Mutations in a nanobody designed against Thiomicrospira NADH:ubiquinone oxidoreductase

The target was NADH:ubiquinone oxidoreductase from Thiomicrospira, possibly a single domain of it: MKQHLTPTAEQRLFPNFNQTPGEQAWYFVSDQVMGGVSHGEVHTYAEQGQIQTCLQGQVSLENNGGFIQMQWVLDRGVDLSQFNGFYVDWRGQTPALALHLKTDQLMRPWQSYRYETQVSAQWQRQYIAFTDFAPYRTDAPLDLAHVRRLAVIALGEAGPVQVCVREMGLYRS

The starting nanobody, numbered sequentially rather than by an antibody scheme, was: QVQLVESGGGLVQAGGSLRLSCAASGFTVSDNIMYWYRQAPGKEREWVAAIGAYSSTTEYADSVKGRFTISRDNAKNTVYLQMNSLKPEDTAVYYCYVELYGEYWGQGTQVTVSA

Here is the predicted structure of the unmutated complex.
Amino acid sequence: MKQHLTPTAEQRLFPNFNQTPGEQAWYFVSDQVMGGVSHGEVHTYAEQGQIQTCLQGQVSLENNGGFIQMQWVLDRGVDLSQFNGFYVDWRGQTPALALHLKTDQLMRPWQSYRYETQVSAQWQRQYIAFTDFAPYRTDAPLDLAHVRRLAVIALGEAGPVQVCVREMGLYRS
Amino acid sequence: QVQLVESGGGLVQAGGSLRLSCAASGFTVSDNIMYWYRQAPGKEREWVAAIGAYSSTTEYADSVKGRFTISRDNAKNTVYLQMNSLKPEDTAVYYCYVELYGEYWGQGTQVTVSA
Repeated sequence: MKQHLTPTAEQRLFPNFNQTPGEQAWYFVSDQVMGGVSHGEVHTYAEQGQIQTCLQGQVSLENNGGFIQMQWVLDRGVDLSQFNGFYVDWRGQTPALALHLKTDQLMRPWQSYRYETQVSAQWQRQYIAFTDFAPYRTDAPLDLAHVRRLAVIALGEAGPVQVCVREMGLYRS
Repeated sequence: QVQLVESGGGLVQAGGSLRLSCAASGFTVSDNIMYWYRQAPGKEREWVAAIGAYSSTTEYADSVKGRFTISRDNAKNTVYLQMNSLKPEDTAVYYCYVELYGEYWGQGTQVTVSA
């Protein structure tokens, strides 16, 4: 059972009210890059006075597929070693959910660092330490100066997906 | 506007060689990991090779290792795939790929290897 976390600092990445329009957006990726047939989309909209971005669609395991995701591209100058992890304020319904990290040192498309989790219908803020991400198909240690992508991903279980994020960023304890 | 244009495909006999090119525009090739994928008829698209950002580091699928070489020419903003010792099972459409703020694929170039 995780203890209650009270961070001393947070740095918000999403929403970014200071960004140039069209930059720093979540973007959709599916198993179609590998020949899968899952489909979906990413929408940003306002609900109840707040901006949120939702990943929604359908995961199919056919054709060795099995995921849809939305990715956030981290600026090259961000060194995550100043922080303890990510926070994500999110809700939704999905059979499976994970966060994946990729560095510019991972050269094979299936390699990542992964944290499996779940969401409920209620908005909740989760704090996920970098040390809780486990390597997948790589012996390289997670290099926090080289993380370039964070993915919210529905992986490995077929079915309908809706996952909405209203805030995401970095925290220090 | 991001664009990837492959060329250099064709028909070749088993044991032969081909060199594919991927001319890129709208972004800098050396700033990104660049990939080659291929798709044979009736099969899933599969990863073939990658070349790293800001480096000469390369990786290959086991099925092509030792026969294929990925490289780039930063002055021409172009990625290459040198394919040697070609086999009939290398017959596929070959695609250049980069992941920027989205998925960007070329239109592909056909490679056909006859027995």

None of these binders was made or assayed, so all structures and effects on binding are predictions.

The first design carried D31E in CDR1 and E99Q in CDR3, and the modelled interface improved. Binder Asp31 had grazed target Arg76, whereas Glu31 had no steady partner. Gln99 kept the hydrogen bonds of Glu99 to target Gln71 and, through the backbone, Arg149, and added packing against Arg149. The neutral amide may have fitted these strands better, although neither mutation was tried alone. Binder Glu103 lost its contact with target Val33. This design became the incumbent, the basis for further mutations.

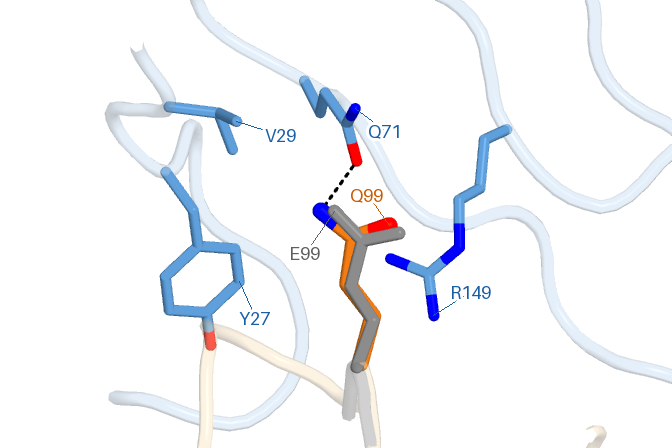
E99Q is shown near target Gln71 and Arg149, with the old side chain gray, the new one orange and target residues blue. Dashes in these pictures mark polar contacts in a single prediction; the text goes by what most predictions agree on, which may be fewer bonds.

With Y35L in CDR1 and Y97E and G102N in CDR3, the modelled interface deteriorated sharply. Binder Tyr35 had lightly touched target Leu106 and Met107, while Tyr97 and Gly102 had grazed target Val33 and Tyr27, respectively. The variant could not be placed confidently and was discarded. Such light contacts explain little, but the tyrosine rings may have supported the nanobody's own structure.

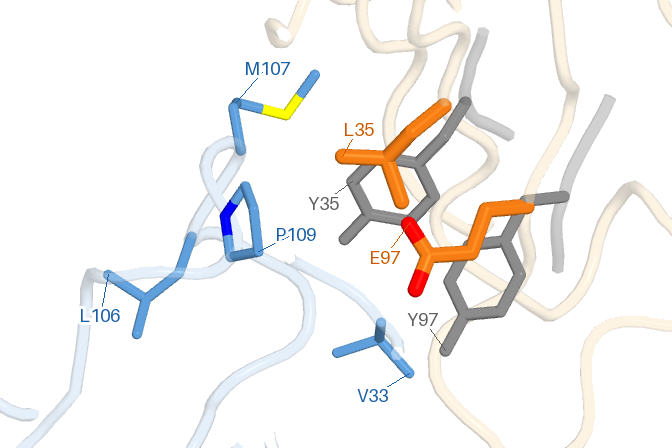
Y35L and Y97E are shown with target Val33, Leu106, Met107 and Pro109.

Combining N32F in CDR1 with Y101H and G102N in CDR3 caused a large deterioration of the modelled interface. Binder Tyr101 had rested against target Gln24 and Val73, but His101 only brushed target Tyr27, against which Asn102 now packed. Binder position 32 made no steady contact in either form, and Ile33 lost its packing on target Asp104. The smaller, more polar imidazole was possibly a poor cover for the hydrophobic Val73. The incumbent stayed.

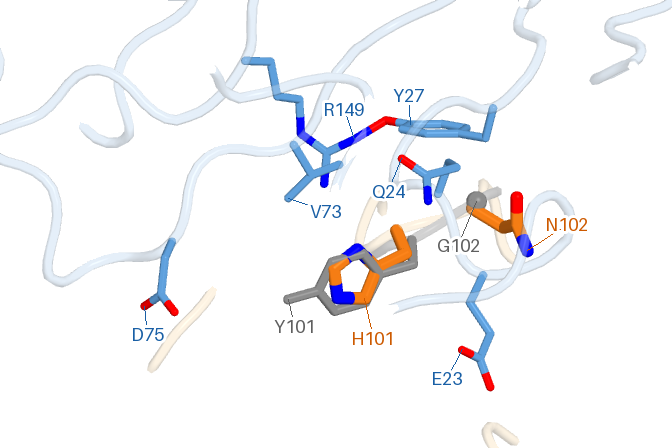
Y101H and G102N are shown with target Gln24, Tyr27 and Val73.

I33L in CDR1 was paired with E59L in CDR2, and the modelled interface deteriorated greatly. In the incumbent, Ile33 lay against target Asp104, while Glu59 packed against target Met107 and formed a salt bridge with Arg108 in the same loop. Leucine cannot form that bridge, and it branches differently from isoleucine. Either change could explain why the rejected design had no reliable pose.

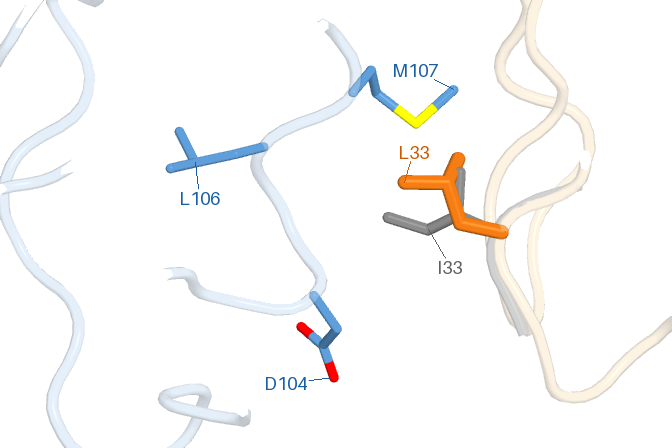
I33L is shown beside target Asp104, Leu106 and Met107.

The CDR2 mutations A53S and T57R improved the modelled interface. Binder Ser53 lightly touched target Asp104, where alanine had made no steady contact. Arg57 preserved the packing of Thr57 against target Met107 and added a hydrogen bond to the backbone of target Gln105. A longer hydrogen-bond donor plausibly suited this loop, although the serine may also have contributed. Despite the loss of the hydrogen bond between binder Glu44 and target Asn64, both mutations were carried forward.

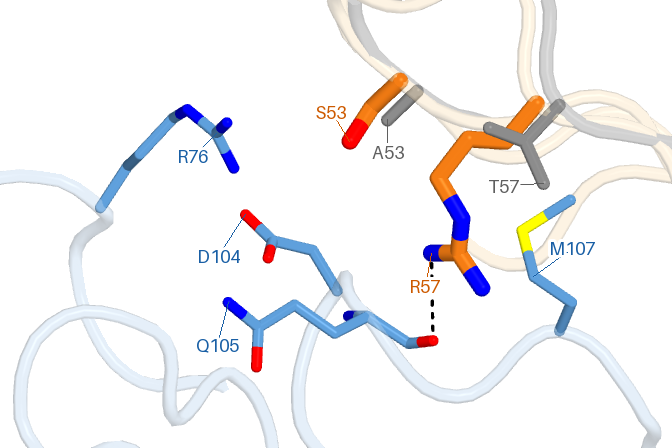
T57R and A53S are shown with target Asp104, Gln105 and Met107.

When G52M in CDR2 was introduced with L100D and E103V in CDR3, the modelled interface deteriorated severely. Binder Gly52 had grazed target Met107, Leu100 had made a backbone hydrogen bond with target Arg149, and Glu103 had packed against target Val29. No dependable pose emerged, and the incumbent was kept. Methionine may have crowded the target loop, or aspartate may have altered the CDR3 backbone.

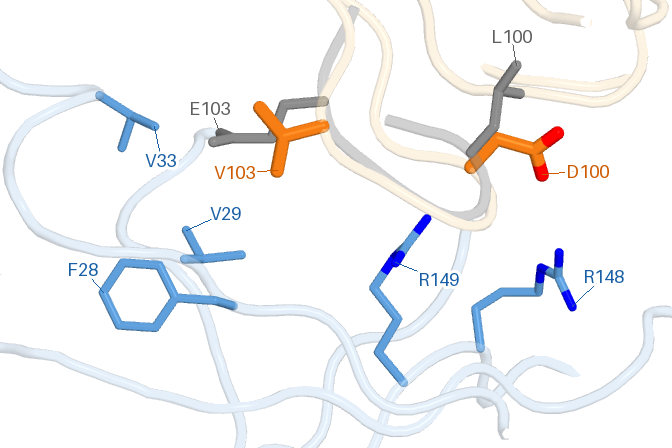
L100D and E103V are shown with target Val29, Val33 and Arg149.

The next design combined A50T and I51P in CDR2 with E103F, and its modelled interface deteriorated markedly. Target Met107 had been in close contact with binder Ala50 and light contact with Ile51, while binder Glu103 had met target Val29. The variant lacked a credible placement and was dropped. Proline removes a backbone hydrogen-bond donor and could have distorted CDR2, although added bulk at either other position was also a possible cause.

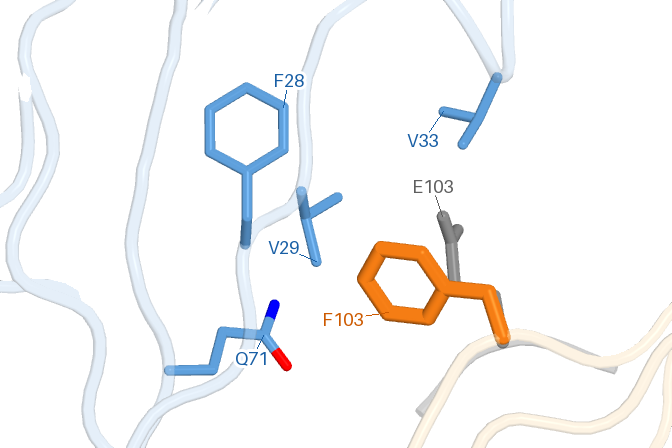
E103F, laid onto the incumbent's pose, is shown with target Phe28, Val29 and Val33.

Y35E, S53L and Y101H, spread across the three CDRs, produced a steep deterioration of the modelled interface. In the incumbent, Tyr35 and Ser53 lightly touched target Met107 and Asp104, respectively. Binder Tyr101 packed against target Glu23, Tyr27 and Val73, with a backbone hydrogen bond to Tyr27. The new contacts could not be assigned, but a charge beside methionine, a hydrocarbon beside aspartate and a smaller CDR3 ring were all plausible mismatches. None was retained.

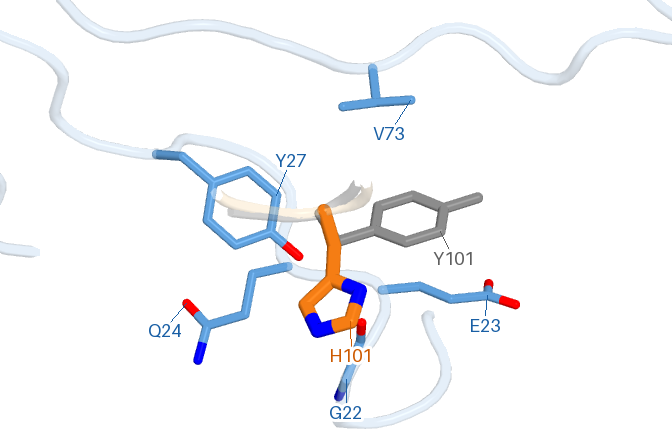
Y101H, superimposed on the incumbent's pose, is shown with target Glu23, Tyr27 and Val73.

After Y54F in CDR2 and G102Y in CDR3, the modelled interface deteriorated substantially. Binder Tyr54 had lain against target Arg76, and Gly102 had just reached target Tyr27. Phenylalanine removes only a hydroxyl, whereas replacing glycine with tyrosine adds a ring and restricts the backbone. The latter seemed the likelier disturbance, but the pose was too uncertain to tell. The incumbent stood.

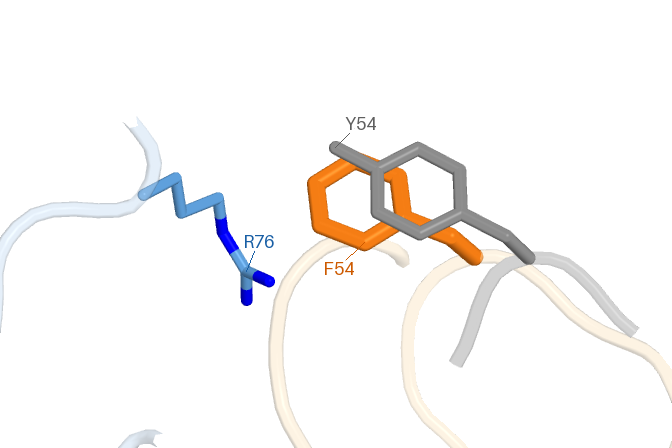
Y54F is shown next to target Arg76.

S53Q was combined with the reversion R57T, and the modelled interface deteriorated strongly. Binder Gln53 packed against target Asp104, which serine had only brushed. Thr57 still met target Met107 but lacked the arginine's hydrogen bond to the Gln105 backbone. Elsewhere, binder Ile33 gained contact with Met107, while Glu44 and Tyr101 lost contact with target Gly35 and Glu23, respectively. The result was consistent with a useful role for arginine, without isolating it, and Ser53 and Arg57 were kept.

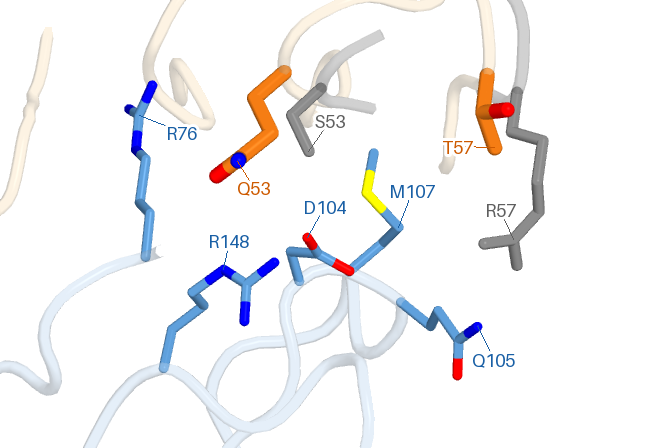
R57T and S53Q are shown with target Asp104, Gln105 and Met107.

With S30Y in CDR1, S56D in CDR2 and E103V in CDR3, the modelled interface improved. Binder positions 30 and 56 had no steady target contact before or after. Val103 packed against target Val29 as glutamate had, and binder Glu44 regained its hydrogen bond to target Asn64. A nonpolar side chain may have suited Val29 better, in which case the earlier setback involving E103V probably arose from its companion mutations. The individual contributions were unresolved, and all three mutations entered the incumbent.

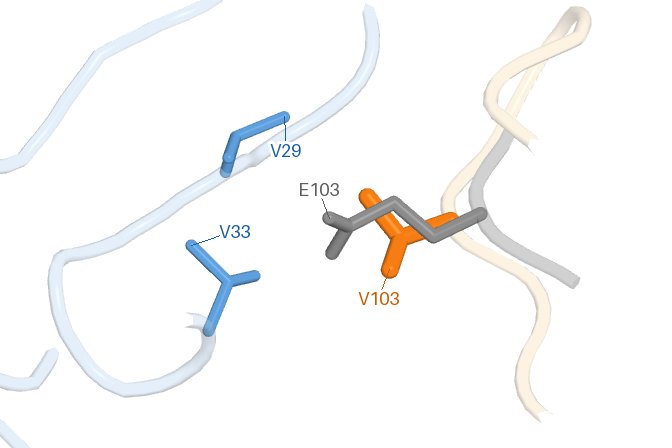
E103V is shown with target Val29 and Val33.

Introducing A50M and G52V into CDR2 made the modelled interface deteriorate drastically. Binder Ala50 had packed against target Met107, with Gly52 at the edge of that contact. These small residues probably left room for the target methionine, which larger ones would have occupied. The design had no trustworthy pose and was set aside.

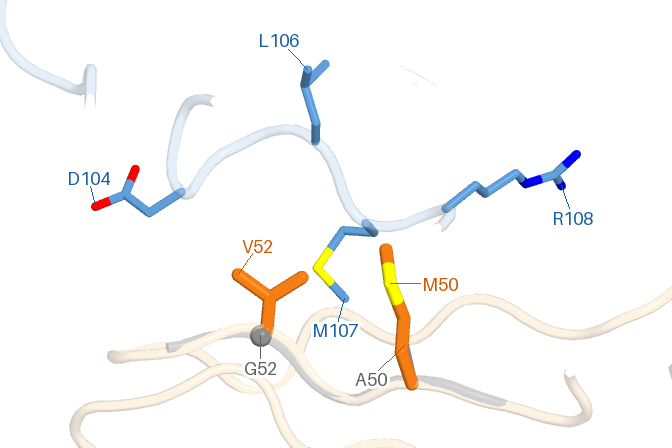
A50M and G52V, laid onto the incumbent's pose, are shown with target Leu106, Met107 and Arg108.

The CDR1 pair I33Y and Y35L led to a major deterioration of the modelled interface. Binder Ile33 had rested on target Asp104, and Tyr35 had skimmed target Leu106, Met107 and Pro109. Enlarging one side chain while shrinking the other may have spoiled the surface facing this loop, although no confident placement was available to confirm it. The incumbent was unchanged.

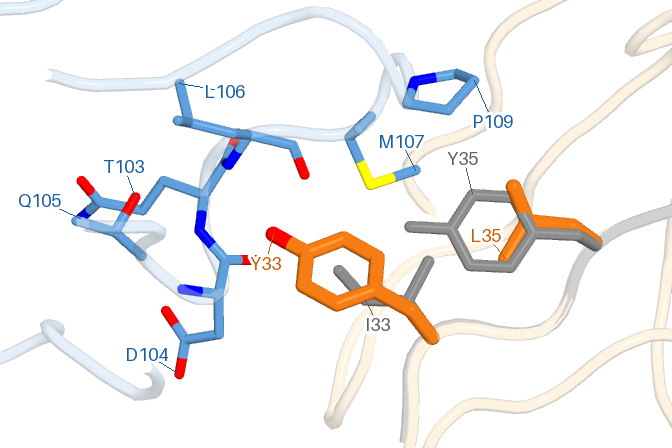
I33Y and Y35L, overlaid on the incumbent's pose, are shown with target Asp104, Leu106, Met107 and Pro109.

Within CDR3, Q99I, L100Q and V103Y were made together, and the modelled interface deteriorated sharply. Binder Ile99 kept the packing and backbone hydrogen bond with target Arg149, but lacked the contact with target Tyr27 that Gln99 made in this incumbent. Gln100 only grazed Arg149, losing the backbone hydrogen bond of Leu100. Tyr103 still met target Val29, and also packed against target Val33 and hydrogen-bonded to Gln32. These additions may have failed to offset the losses along the target strands, and the design was rejected.

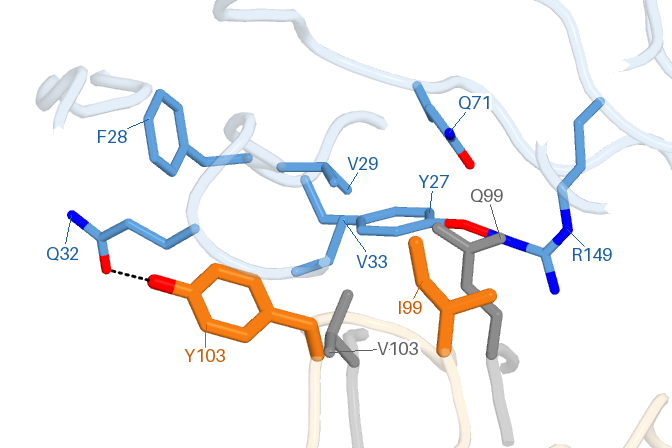
Q99I and V103Y are shown with target Tyr27, Val29, Gln32, Val33 and Arg149.

In the design carrying Y35I and G102S, the modelled interface deteriorated. Binder Ile35 packed against target Pro109 in place of the tyrosine's light, broader contact with that loop, and Ser102 lost the glycine's slight contact with target Tyr27. Binder Val103 gained packing on target Val33, but framework Trp105 lost it, and framework Glu44 no longer packed against target Asn63. These distant changes suggested a shift in how the nanobody sat. Neither mutation was adopted.

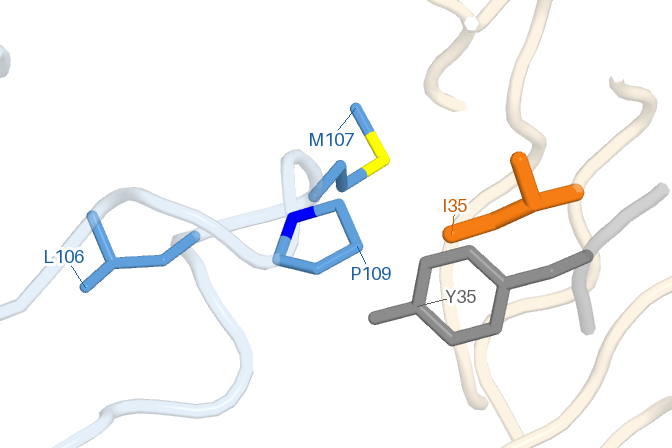
Y35I is shown with target Leu106, Met107 and Pro109.

N32Y in CDR1 and Y54R in CDR2 left the modelled interface essentially unchanged. Binder position 32 again had no steady partner. Arg54 packed against target Arg76 as tyrosine had, but brought like charges together, while binder Glu31 gained a salt bridge to the same arginine. Attraction and repulsion may have roughly cancelled, and the incumbent was retained.

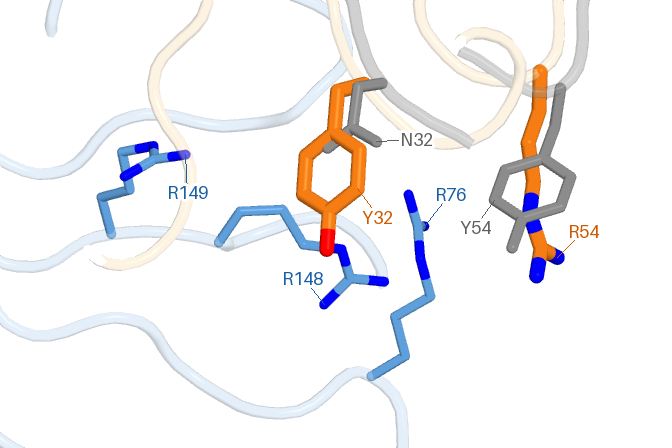
Y54R and N32Y are shown with target Arg76, Arg148 and Arg149.

When CDR2 received A50K and R57W, the modelled interface deteriorated greatly. Binder Ala50 and Arg57 had both packed against target Met107, and the variant could not be positioned reliably. Lysine was probably too large for position 50, as threonine and methionine may have been, although a rigid indole at position 57 could also have interfered. The design was discarded.

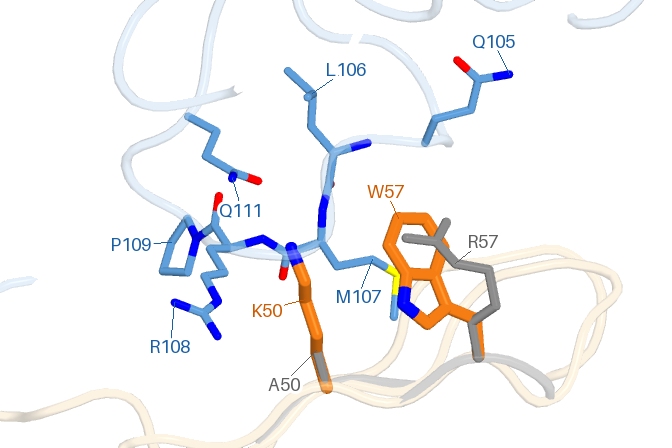
R57W and A50K, laid onto the incumbent's pose, are shown with target Gln105, Met107 and Arg108.

The best design overall carried S30Y, D31E, A53S, S56D, T57R, E99Q and E103V. Its modelled interface was confidently predicted and greatly improved over that of the starting nanobody.

Its sequence was: QVQLVESGGGLVQAGGSLRLSCAASGFTVYENIMYWYRQAPGKEREWVAAIGSYSDRTEYADSVKGRFTISRDNAKNTVYLQMNSLKPEDTAVYYCYVQLYGVYWGQGTQVTVSA

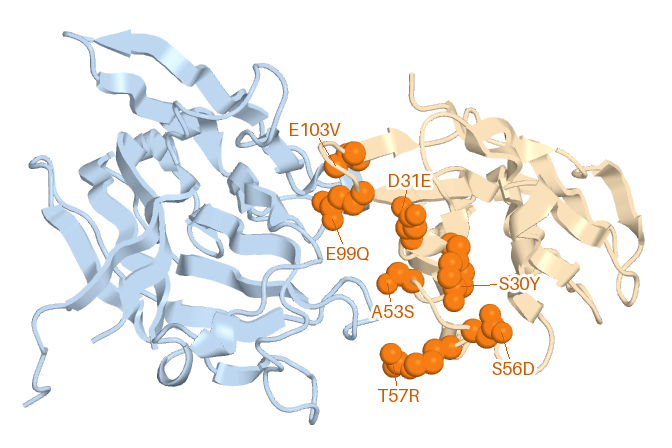
The whole final complex is shown with the target pale blue, the binder pale orange and side chains that differ from the start as orange spheres.

Taken together, the predictions favored a binder that fitted closely around the target loop from Asp104 to Trp110. Binder Ala50, Arg57 and Glu59 surrounded target Met107, with Glu59 also supplying a negative charge for target Arg108. Binder Ile33 met target Asp104, and framework Trp47 covered target Arg108, Pro109 and Trp110. The preferred pattern was small residues at binder positions 50, 52 and 53, isoleucine at 33, tyrosine at 35 and arginine at 57, although that arginine's hydrogen bond to target Gln105 did not persist in the final model.

Along the target strands, the predictions favored binder Gln99 against target Tyr27 and Arg149, backbone hydrogen bonds from Gln99 and Leu100 to Arg149, the Tyr101 ring over target Val73, glycine at 102, and the compact, nonpolar Val103 against target Val29. Framework Glu44 engaged target Asn63 and Asn64, and Trp105 covered target Val33, but like Trp47 they were never varied. Binder position 54 packed against target Arg76 as either tyrosine or, with an acidic residue nearby, arginine.

The models disfavored designs that enlarged binder Ala50, Gly52 or Gly102, or replaced Ile33, Tyr35, Glu59, Leu100 or Tyr101, even where new contacts appeared. Because every design changed several residues at once, these preferences remained inferences from combinations of mutations.